# Fitting a minibinder to a YCII-related domain

A phenylalanine on a helix of the target sits at the centre of this site, ringed by the binder's aromatic side chains. The target is a YCII-related domain-containing protein from Pseudonocardiaceae, and the binder has 63 residues and two helices.

Target: MKFMLLVHSEQADFDTRDNAPEGLEETFAFMARLNAELEASGELVDAAGLAGPDKAKTVRRQGSATVTTDGPFAEAKEVLGGYWVLECSEDRALEIATHVVDASGPQGPDSIEVRQIMG

Starting binder: RKSKFFFIEFWKFMKRYQRARREVIRIFAKYGGDSAEVEEILEKIFRKLFKEFIREFRKKRKQ

Predicted structure:
Amino acid sequence: MKFMLLVHSEQADFDTRDNAPEGLEETFAFMARLNAELEASGELVDAAGLAGPDKAKTVRRQGSATVTTDGPFAEAKEVLGGYWVLECSEDRALEIATHVVDASGPQGPDSIEVRQIMG
Amino acid sequence: RKSKFFFIEFWKFMKRYQRARREVIRIFAKYGGDSAEVEEILEKIFRKLFKEFIREFRKKRKQ
């Protein structure tokens, strides 16, 4: 079974970065260790961060035509910032997501959405 | 304000670190070495890359 772990941020959060946040090294060390462990166990299929919303484009149908606009889906309060794809059981995916939220440190995500990839 | 982030910058760092980690492991698998030596080297690489990341991050806030 495969699961996506999805990390979201509010759109406004991507626009303000004056200083390196406190505790950043601690969170980076946690994530580096986690990804290495998942890679070694064979559970890590993929992980990536996404470019900021200022680089996004939205393609949608408008009548019989297709329109591309700059920016992310405009109605969304939260923007997808990054993800993992894991090969594991649901219980294991939830365990990993819980560990990230609880232990990744002050700059880690406050929540993770866990979605099964069907197929 | 913990959600203000930075997640994009984290993944830039992670990409560089994981590339370096794979290379270290590949070399040690080919030429030998124990796990303690590998972990020591990886810790040094992590700290070096993190310092470079912080330097680059600080340059960007000037722009």
């Amino acid at each position: 079974m495969k699961f996506m772990l999805l990390v979201h941020s509010e759109q406004a959060d991507f626009d303000t970065r004056d200083n390196a946040p406190e505790g950043l090294e601690e969170t980076f060390a946690f994530m580096a260790r986690l990804n290495a462990e998942l890679e070694a166990s064979g559970e890590l299929v993929d992980a990536a961060g996404l470019a900021g919303p200022d680089k996004a484009k939205t393609v949608r149908r408008q009548g019989s035509a297709t329109v591309t606009t700059d920016g992310p889906f405009a109605e969304a309060k939260e923007v997808l910032g990054g993800y993992w794809v894991l090969e594991c059981s649901e219980d294991r995916a939830l365990e990993i997501a819980t560990h990230v939220v609880d232990a990744s440190g002050p700059q880690g995500p406050d929540s993770i959405e866990v979605r099964q990839i069907m197929g | 304000r913990k959600s203000k982030f930075f997640f994009i910058e984290f993944w830039k760092f992670m990409k560089r670190y994981q590339r370096a980690r794979r290379e270290v492991i590949r070399i040690f698998a080919k030429y030998g070495g124990d796990s303690a030596e590998v972990e020591e080297i990886l810790e040094k690489i992590f700290r070096k890359l993190f310092k470079e990341f912080i330097r680059e991050f600080r340059k960007k806030r000037k722009q």

Every structure and every change in binding here comes from calculation, not experiment. Each step mutates the current lead, initially the starting binder. Three-letter names refer to the target unless marked as the binder's.

## Around Phe28 and its helix

Step 1. What happens on changing phenylalanine 10 to tyrosine and arginine 61 to glutamine? The first-helix ring touches Phe28 and Met31; the second-helix arginine meets Asp18.

Result: Predicted affinity falls, and the variant cannot be placed reliably. Burying a hydroxyl may be costly, though either mutation could be responsible.

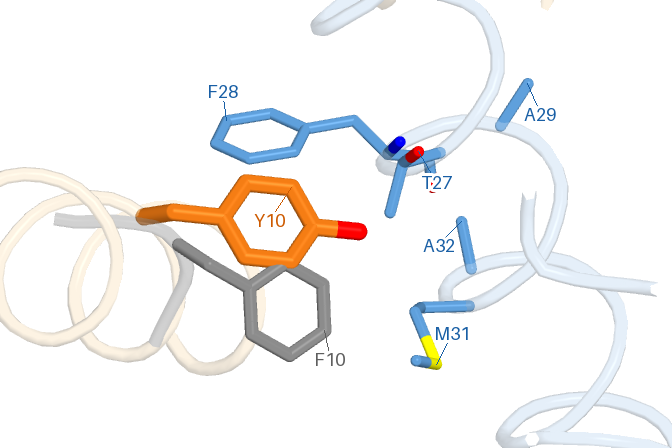
Phenylalanine 10 to tyrosine near Phe28 and Met31, overlaid on the earlier pose, with the old side chain gray, the new orange and target residues blue. The close-ups each come from a single predicted structure, whose polar contacts are dashed; a bond that most other predictions lack is treated as absent in the text.

Step 2. Is there room for methionine 14 to arginine and phenylalanine 50 to tryptophan? The methionine contacts Met31, Ala32 and Asn35; the ring covers Leu24, Glu25 and Phe28.

Result: The variant comes out far behind in the prediction, without a dependable pose. Charge and bulk may disrupt this largely nonpolar patch.

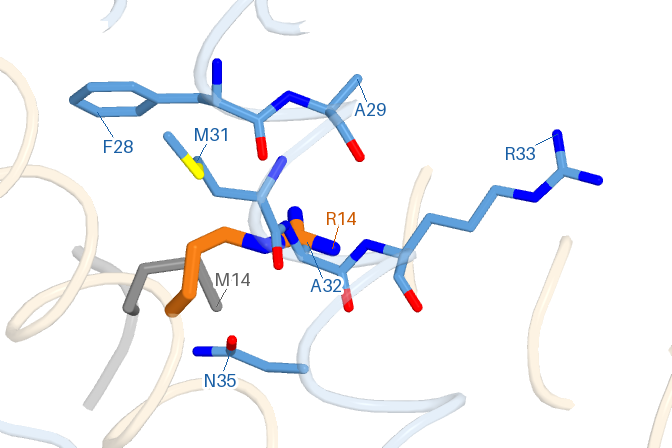
Methionine 14 to arginine beside Met31, Ala32 and Asn35, overlaid on the earlier pose.

Step 3. How about phenylalanine 6 to tryptophan and phenylalanine 57 to valine? The former touches Leu24, Phe28 and Gln107, the latter Asn19 and Ala20.

Result: Computed binding is about the same, so the lead stays. The tryptophan lies against Ala20, Pro21 and Leu24, while the valine loses steady contact. A gain may offset a loss.

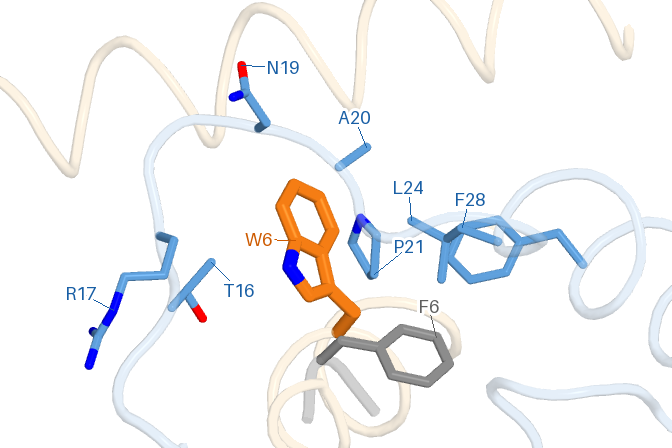
Phenylalanine 6 to tryptophan near Ala20, Pro21 and Leu24.

Step 4. What follows from phenylalanine 10 to histidine and glutamine 18 to leucine? The ring rests on Phe28 and Met31, while the glutamine grazes Asn35, Ala36 and Glu39.

Result: Predicted affinity rises, and this becomes the current lead. Histidine keeps both partners, and leucine settles against Asn35 and Ala36. Firmer nonpolar packing there may help, but neither mutation is tested alone.

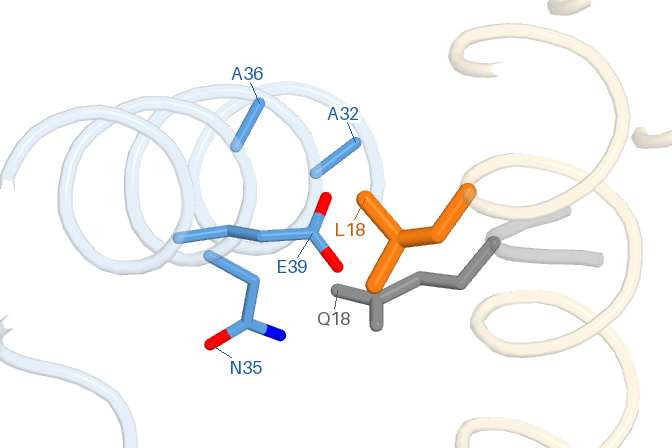
Glutamine 18 to leucine beside Asn35 and Ala36.

## The strands and the rim

Step 5. Can we change histidine 10 to isoleucine and tryptophan 11 to phenylalanine? The histidine meets Phe28 and Met31; the tryptophan lies along the strand at Ala47, Ala48 and Gly49.

Result: This is a poorer predicted binder, with an uncertain pose. A branched side chain may substitute badly for a flat ring at 10.

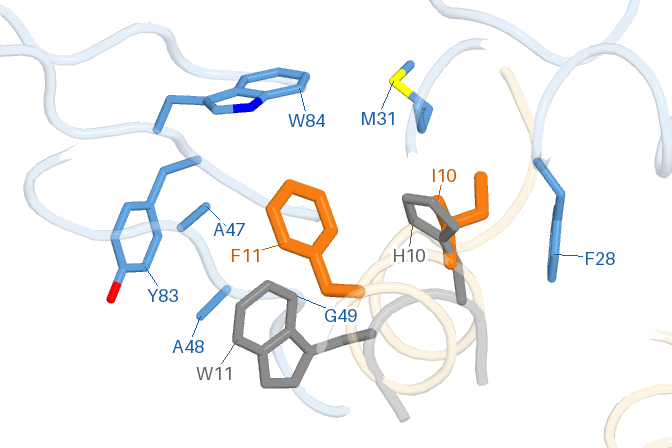
Histidine 10 to isoleucine and tryptophan 11 to phenylalanine, with Phe28, Met31 and Ala47 to Gly49.

Step 6. What of phenylalanine 50 to glutamate and phenylalanine 57 to tyrosine? These rings contact Leu24, Glu25 and Phe28, and Asn19 and Ala20, respectively.

Result: Computed binding goes down sharply, and no convincing pose emerges. Glutamate plausibly removes nonpolar cover while bringing like charge near Glu25.

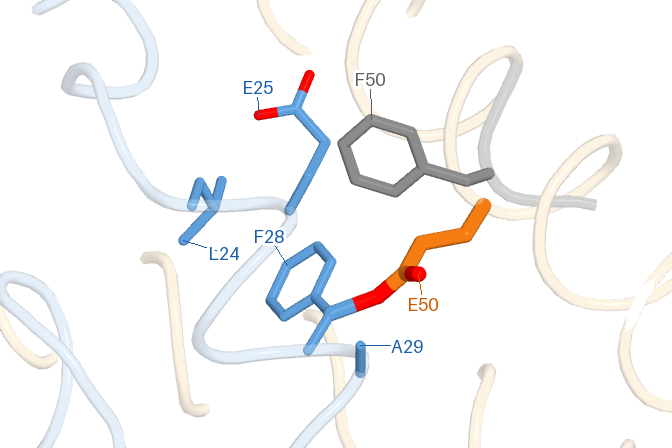
Phenylalanine 50 to glutamate near Leu24, Glu25 and Phe28.

Step 7. Do leucine 18 to methionine and arginine 61 to lysine matter? The leucine touches Asn35 and Ala36; the arginine hydrogen-bonds to Asp18's backbone.

Result: Predicted affinity holds level, and the lead stands. Methionine keeps the same partners, while lysine touches Arg17 and Asp18 without the hydrogen bond. Both positions seem to accept similar chemistry.

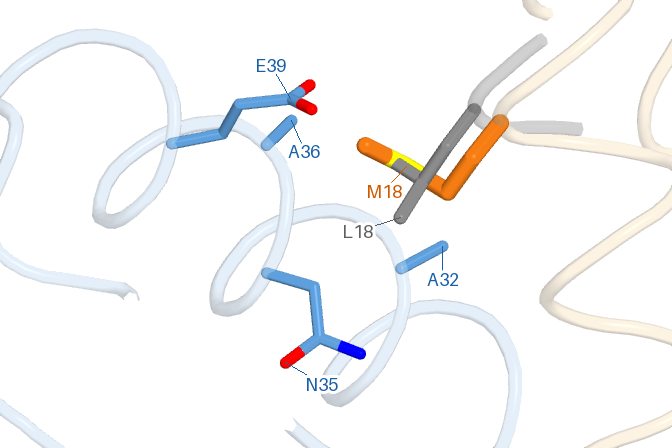
Leucine 18 to methionine beside Asn35 and Ala36.

Step 8. What if we pair lysine 4 to arginine with tryptophan 11 to phenylalanine? The lysine touches Ser9, the tryptophan Ala47 through Gly49.

Result: The pair is predicted to bind more tightly and becomes the current lead. The pose shifts, and phenylalanine adds Gly82, Tyr83 and Trp84, perhaps because a smaller ring seats better. Arginine hydrogen-bonds to His8's backbone and forms a salt bridge with Glu78. In hindsight, isoleucine looks the likelier problem in step 5.

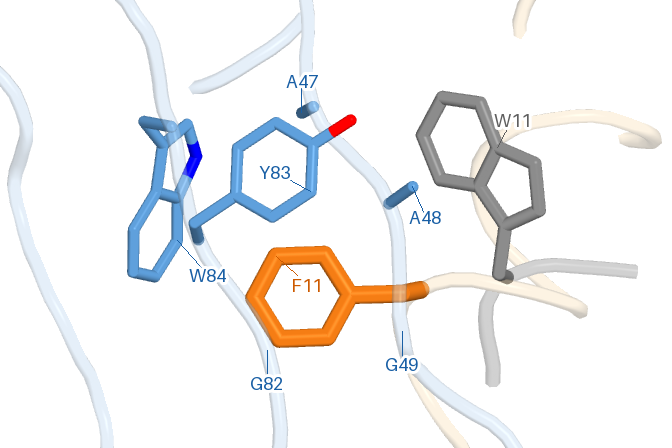
Tryptophan 11 to phenylalanine among Ala47 to Gly49 and Gly82 to Trp84.

## The pocket by Trp84 and its surroundings

Step 9. How do phenylalanine 7 to leucine and phenylalanine 46 to methionine fare? The first nestles among Val7, Thr27, Met31, Trp84, Gly108 and Pro109; the second touches Glu25, Phe28, Ala29 and Ala32.

Result: The design is predicted to bind much more weakly. The pose moves, and leucine makes no lasting contact, whereas methionine keeps most partners. An unfilled pocket is the likelier cause.

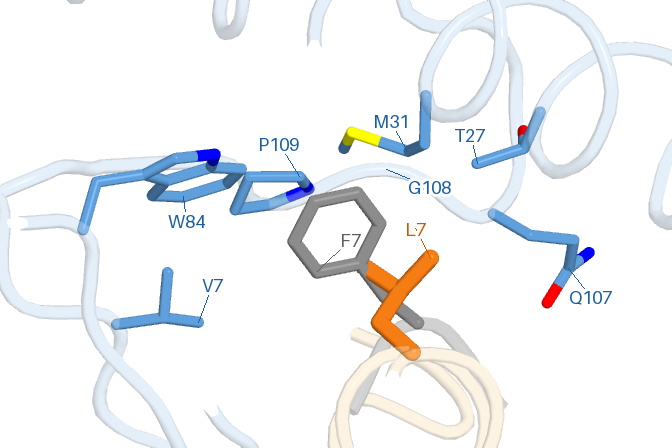
Phenylalanine 7 to leucine amid Val7, Met31, Trp84 and Pro109.

Step 10. What comes of lysine 2 to threonine and phenylalanine 6 to valine? The lysine, ahead of the first helix, pairs with Asp110; the ring covers Ala20, Pro21 and Leu24.

Result: Computed binding goes down. Threonine touches Gln107 without a salt bridge, and valine reaches only Leu24. Either loss could matter.

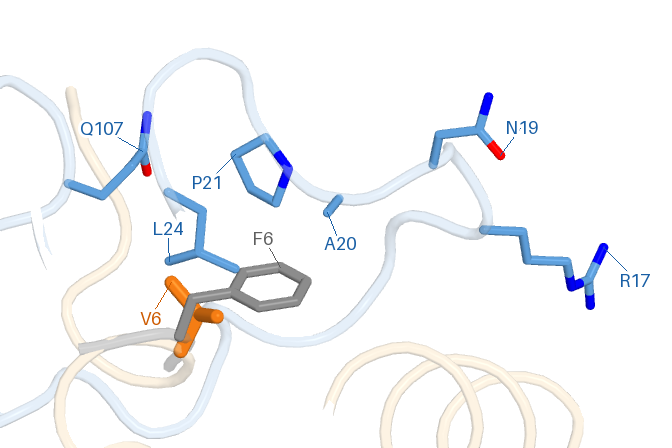
Phenylalanine 6 to valine near Ala20, Pro21 and Leu24.

Step 11. And phenylalanine 6 to leucine with isoleucine 8 to leucine? The ring again covers Ala20, Pro21 and Leu24; the isoleucine meets Phe14 and Gly81.

Result: This one comes out behind in the prediction. Position 8 adds Val7, but position 6 loses Ala20, and the Glu78 salt bridge disappears. Position 6 may need a broad ring.

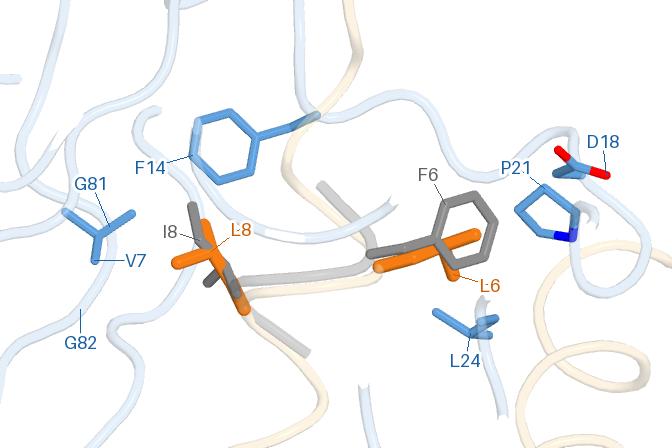
Phenylalanine 6 and isoleucine 8 to leucine, with Val7, Phe14, Pro21 and Leu24.

Step 12. Suppose we change methionine 14 to phenylalanine and phenylalanine 50 to valine? They contact Met31, Ala32 and Asn35, and Leu24, Glu25 and Phe28, respectively.

Result: Predicted affinity falls steeply, leaving the pose unresolved. A rigid ring may crowd one spot while valine underfills the other.

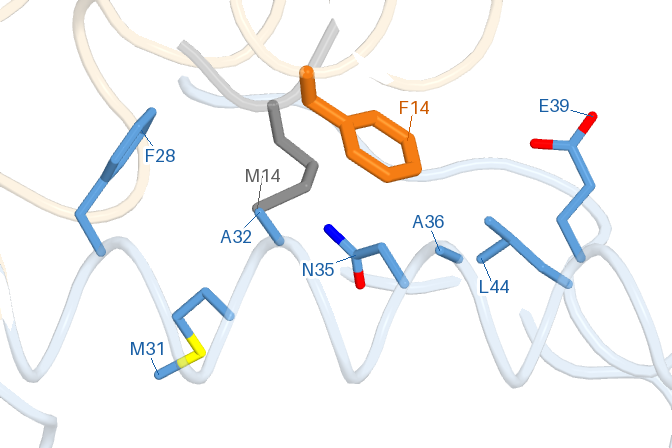
Methionine 14 to phenylalanine near Met31, Ala32 and Asn35.

Step 13. What about phenylalanine 7 to tyrosine and arginine 61 to threonine? The ring occupies the Trp84 pocket; the arginine touches Thr16 and Asp18.

Result: The variant is a far poorer predicted binder. Tyrosine retains only Val7 and Pro109, and threonine just brushes the loop. The pocket probably accommodates a hydroxyl poorly.

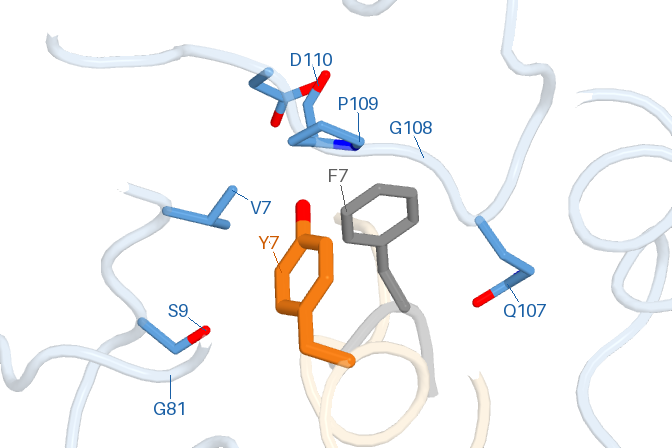
Phenylalanine 7 to tyrosine beside Val7 and Pro109.

## The loops and the outer edges

Step 14. Where do arginine 4 to lysine and phenylalanine 57 to valine take us? The arginine engages His8, Ser9 and Glu78; the ring now touches Arg17 and Asn19.

Result: Computed binding barely moves, and the lead is kept. Lysine preserves the His8 hydrogen bond but not the salt bridge, and valine loses steady contact. Both lost interactions appear dispensable, hinting that position 11 mattered more in step 8.

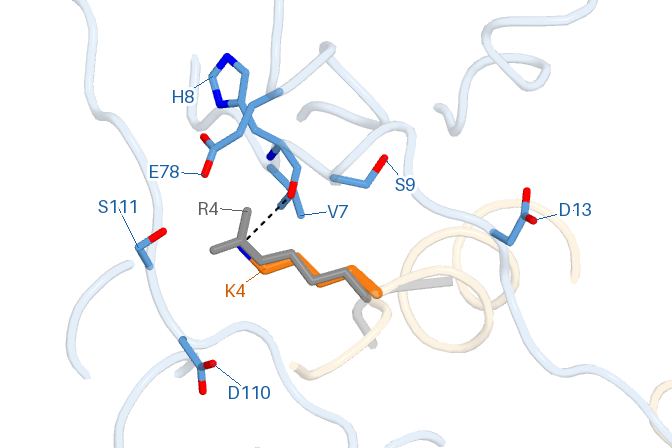
Arginine 4 to lysine near His8, Ser9 and Glu78.

Step 15. What do phenylalanine 5 to asparagine and phenylalanine 53 to tryptophan do? The former contacts Phe14, the latter Phe28.

Result: Predicted affinity falls a long way, with no trustworthy pose. Lost aromatic packing or crowding at Phe28 could explain it.

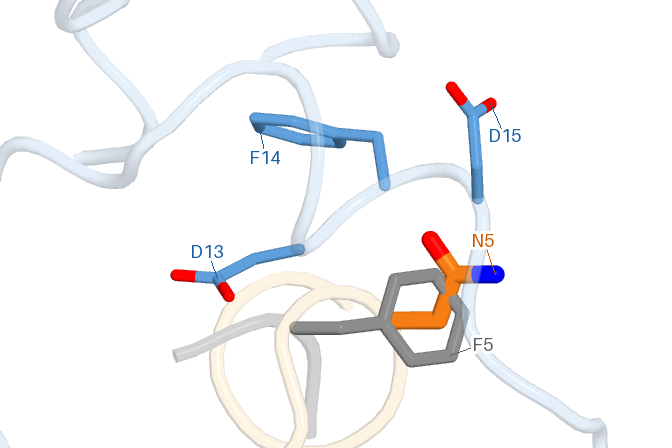
Phenylalanine 5 to asparagine beside Asp13 and Phe14.

Step 16. How does phenylalanine 6 to tryptophan fare alongside glutamate 43 to arginine? The ring covers Ala20, Pro21 and Leu24; the second-helix glutamate has no regular target partner.

Result: Computed binding goes up, giving a new current lead. Tryptophan keeps the same partners and arginine finds none, so these contacts do not explain the gain. A broader ring or more positive charge near an acidic target might contribute.

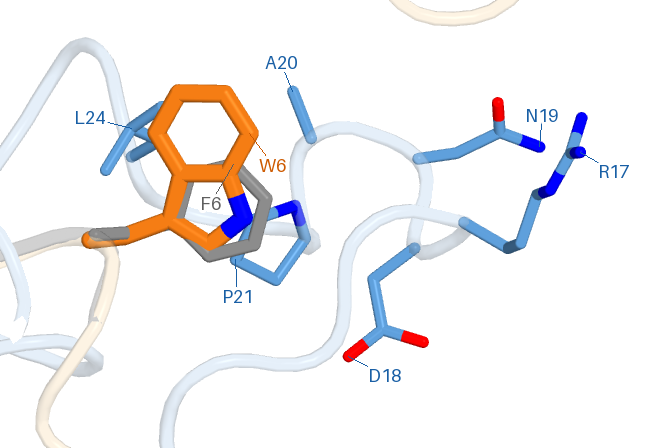
Phenylalanine 6 to tryptophan against Ala20, Pro21 and Leu24.

Step 17. What happens with lysine 2 to methionine and tryptophan 6 to valine? The lysine now hydrogen-bonds to the backbone of Pro106 and Gly108; the tryptophan spans Ala20, Pro21 and Leu24.

Result: The pair comes out far behind in the prediction. Methionine merely touches Gln107, and valine only Leu24. As in step 10, a polar anchor and a ring go together, and both may count.

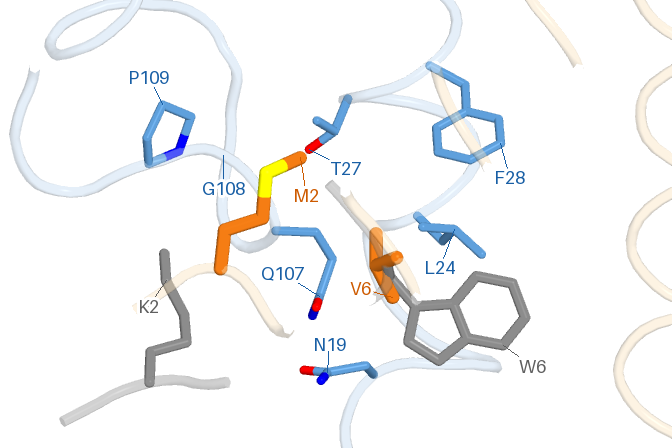
Lysine 2 to methionine and tryptophan 6 to valine near Leu24 and Gln107, with the old binder overlaid on the new pose.

Step 18. What of arginine 21 to phenylalanine and isoleucine 25 to tyrosine, both on the first helix? The arginine touches Ala36; the isoleucine has no consistent target contact.

Result: Computed binding goes down heavily, and placement is uncertain. These sparse contacts offer little explanation.

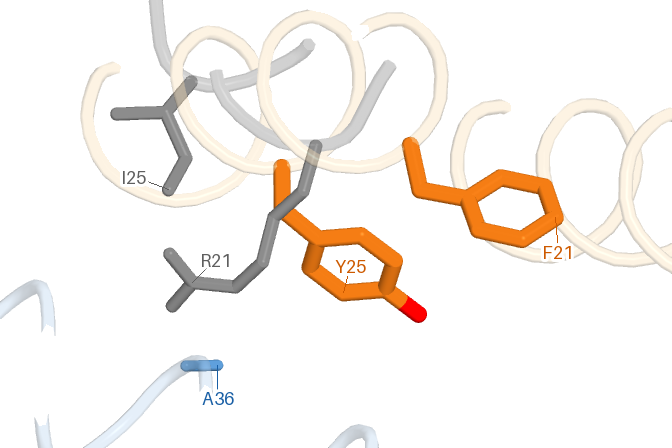
Arginine 21 to phenylalanine and isoleucine 25 to tyrosine, with Ala36, overlaid on the earlier pose.

## The whole interface

The best design comes from step 16 and also carries the mutations of steps 4 and 8. It is a far better predicted binder than the start, with a confidently modelled interface.

Final binder: RKSRFWFIEHFKFMKRYLRARREVIRIFAKYGGDSAEVEEILRKIFRKLFKEFIREFRKKRKQ

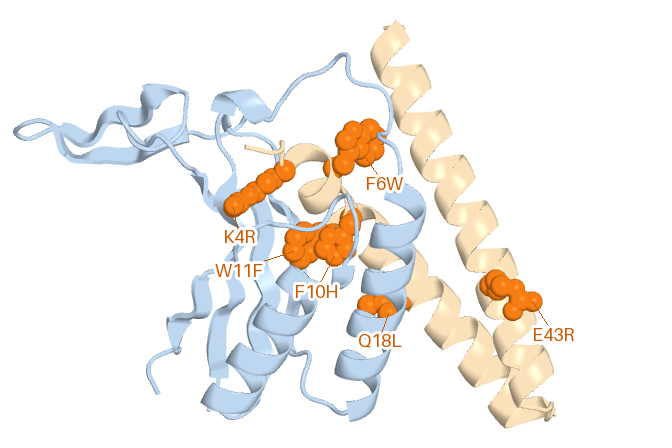
The final complex, with the target pale blue, the binder pale orange and side chains that differ from the start as orange spheres.

What does this target want? Paired mutations make individual assignments tentative, but the predictions favor an aromatic core. The binder's Phe7 fills the pocket by Trp84, its Phe11 lies on the strands, and its Trp6 covers Ala20, Pro21 and Leu24. Around the target's Phe28, they favor a compact ring such as histidine at binder position 10 and phenylalanines at 46, 50 and 53. Methionine suits 14, leucine or methionine 18, phenylalanine 5, and lysine 2. Position 4 accepts arginine or lysine, and the ring at 57 seems optional.

The predictions argue against smaller aliphatic side chains at 6, 7 or 50, tyrosine at 7 or 10, charge or extra bulk at 14 or 50, and adding rings at 21 and 25 together.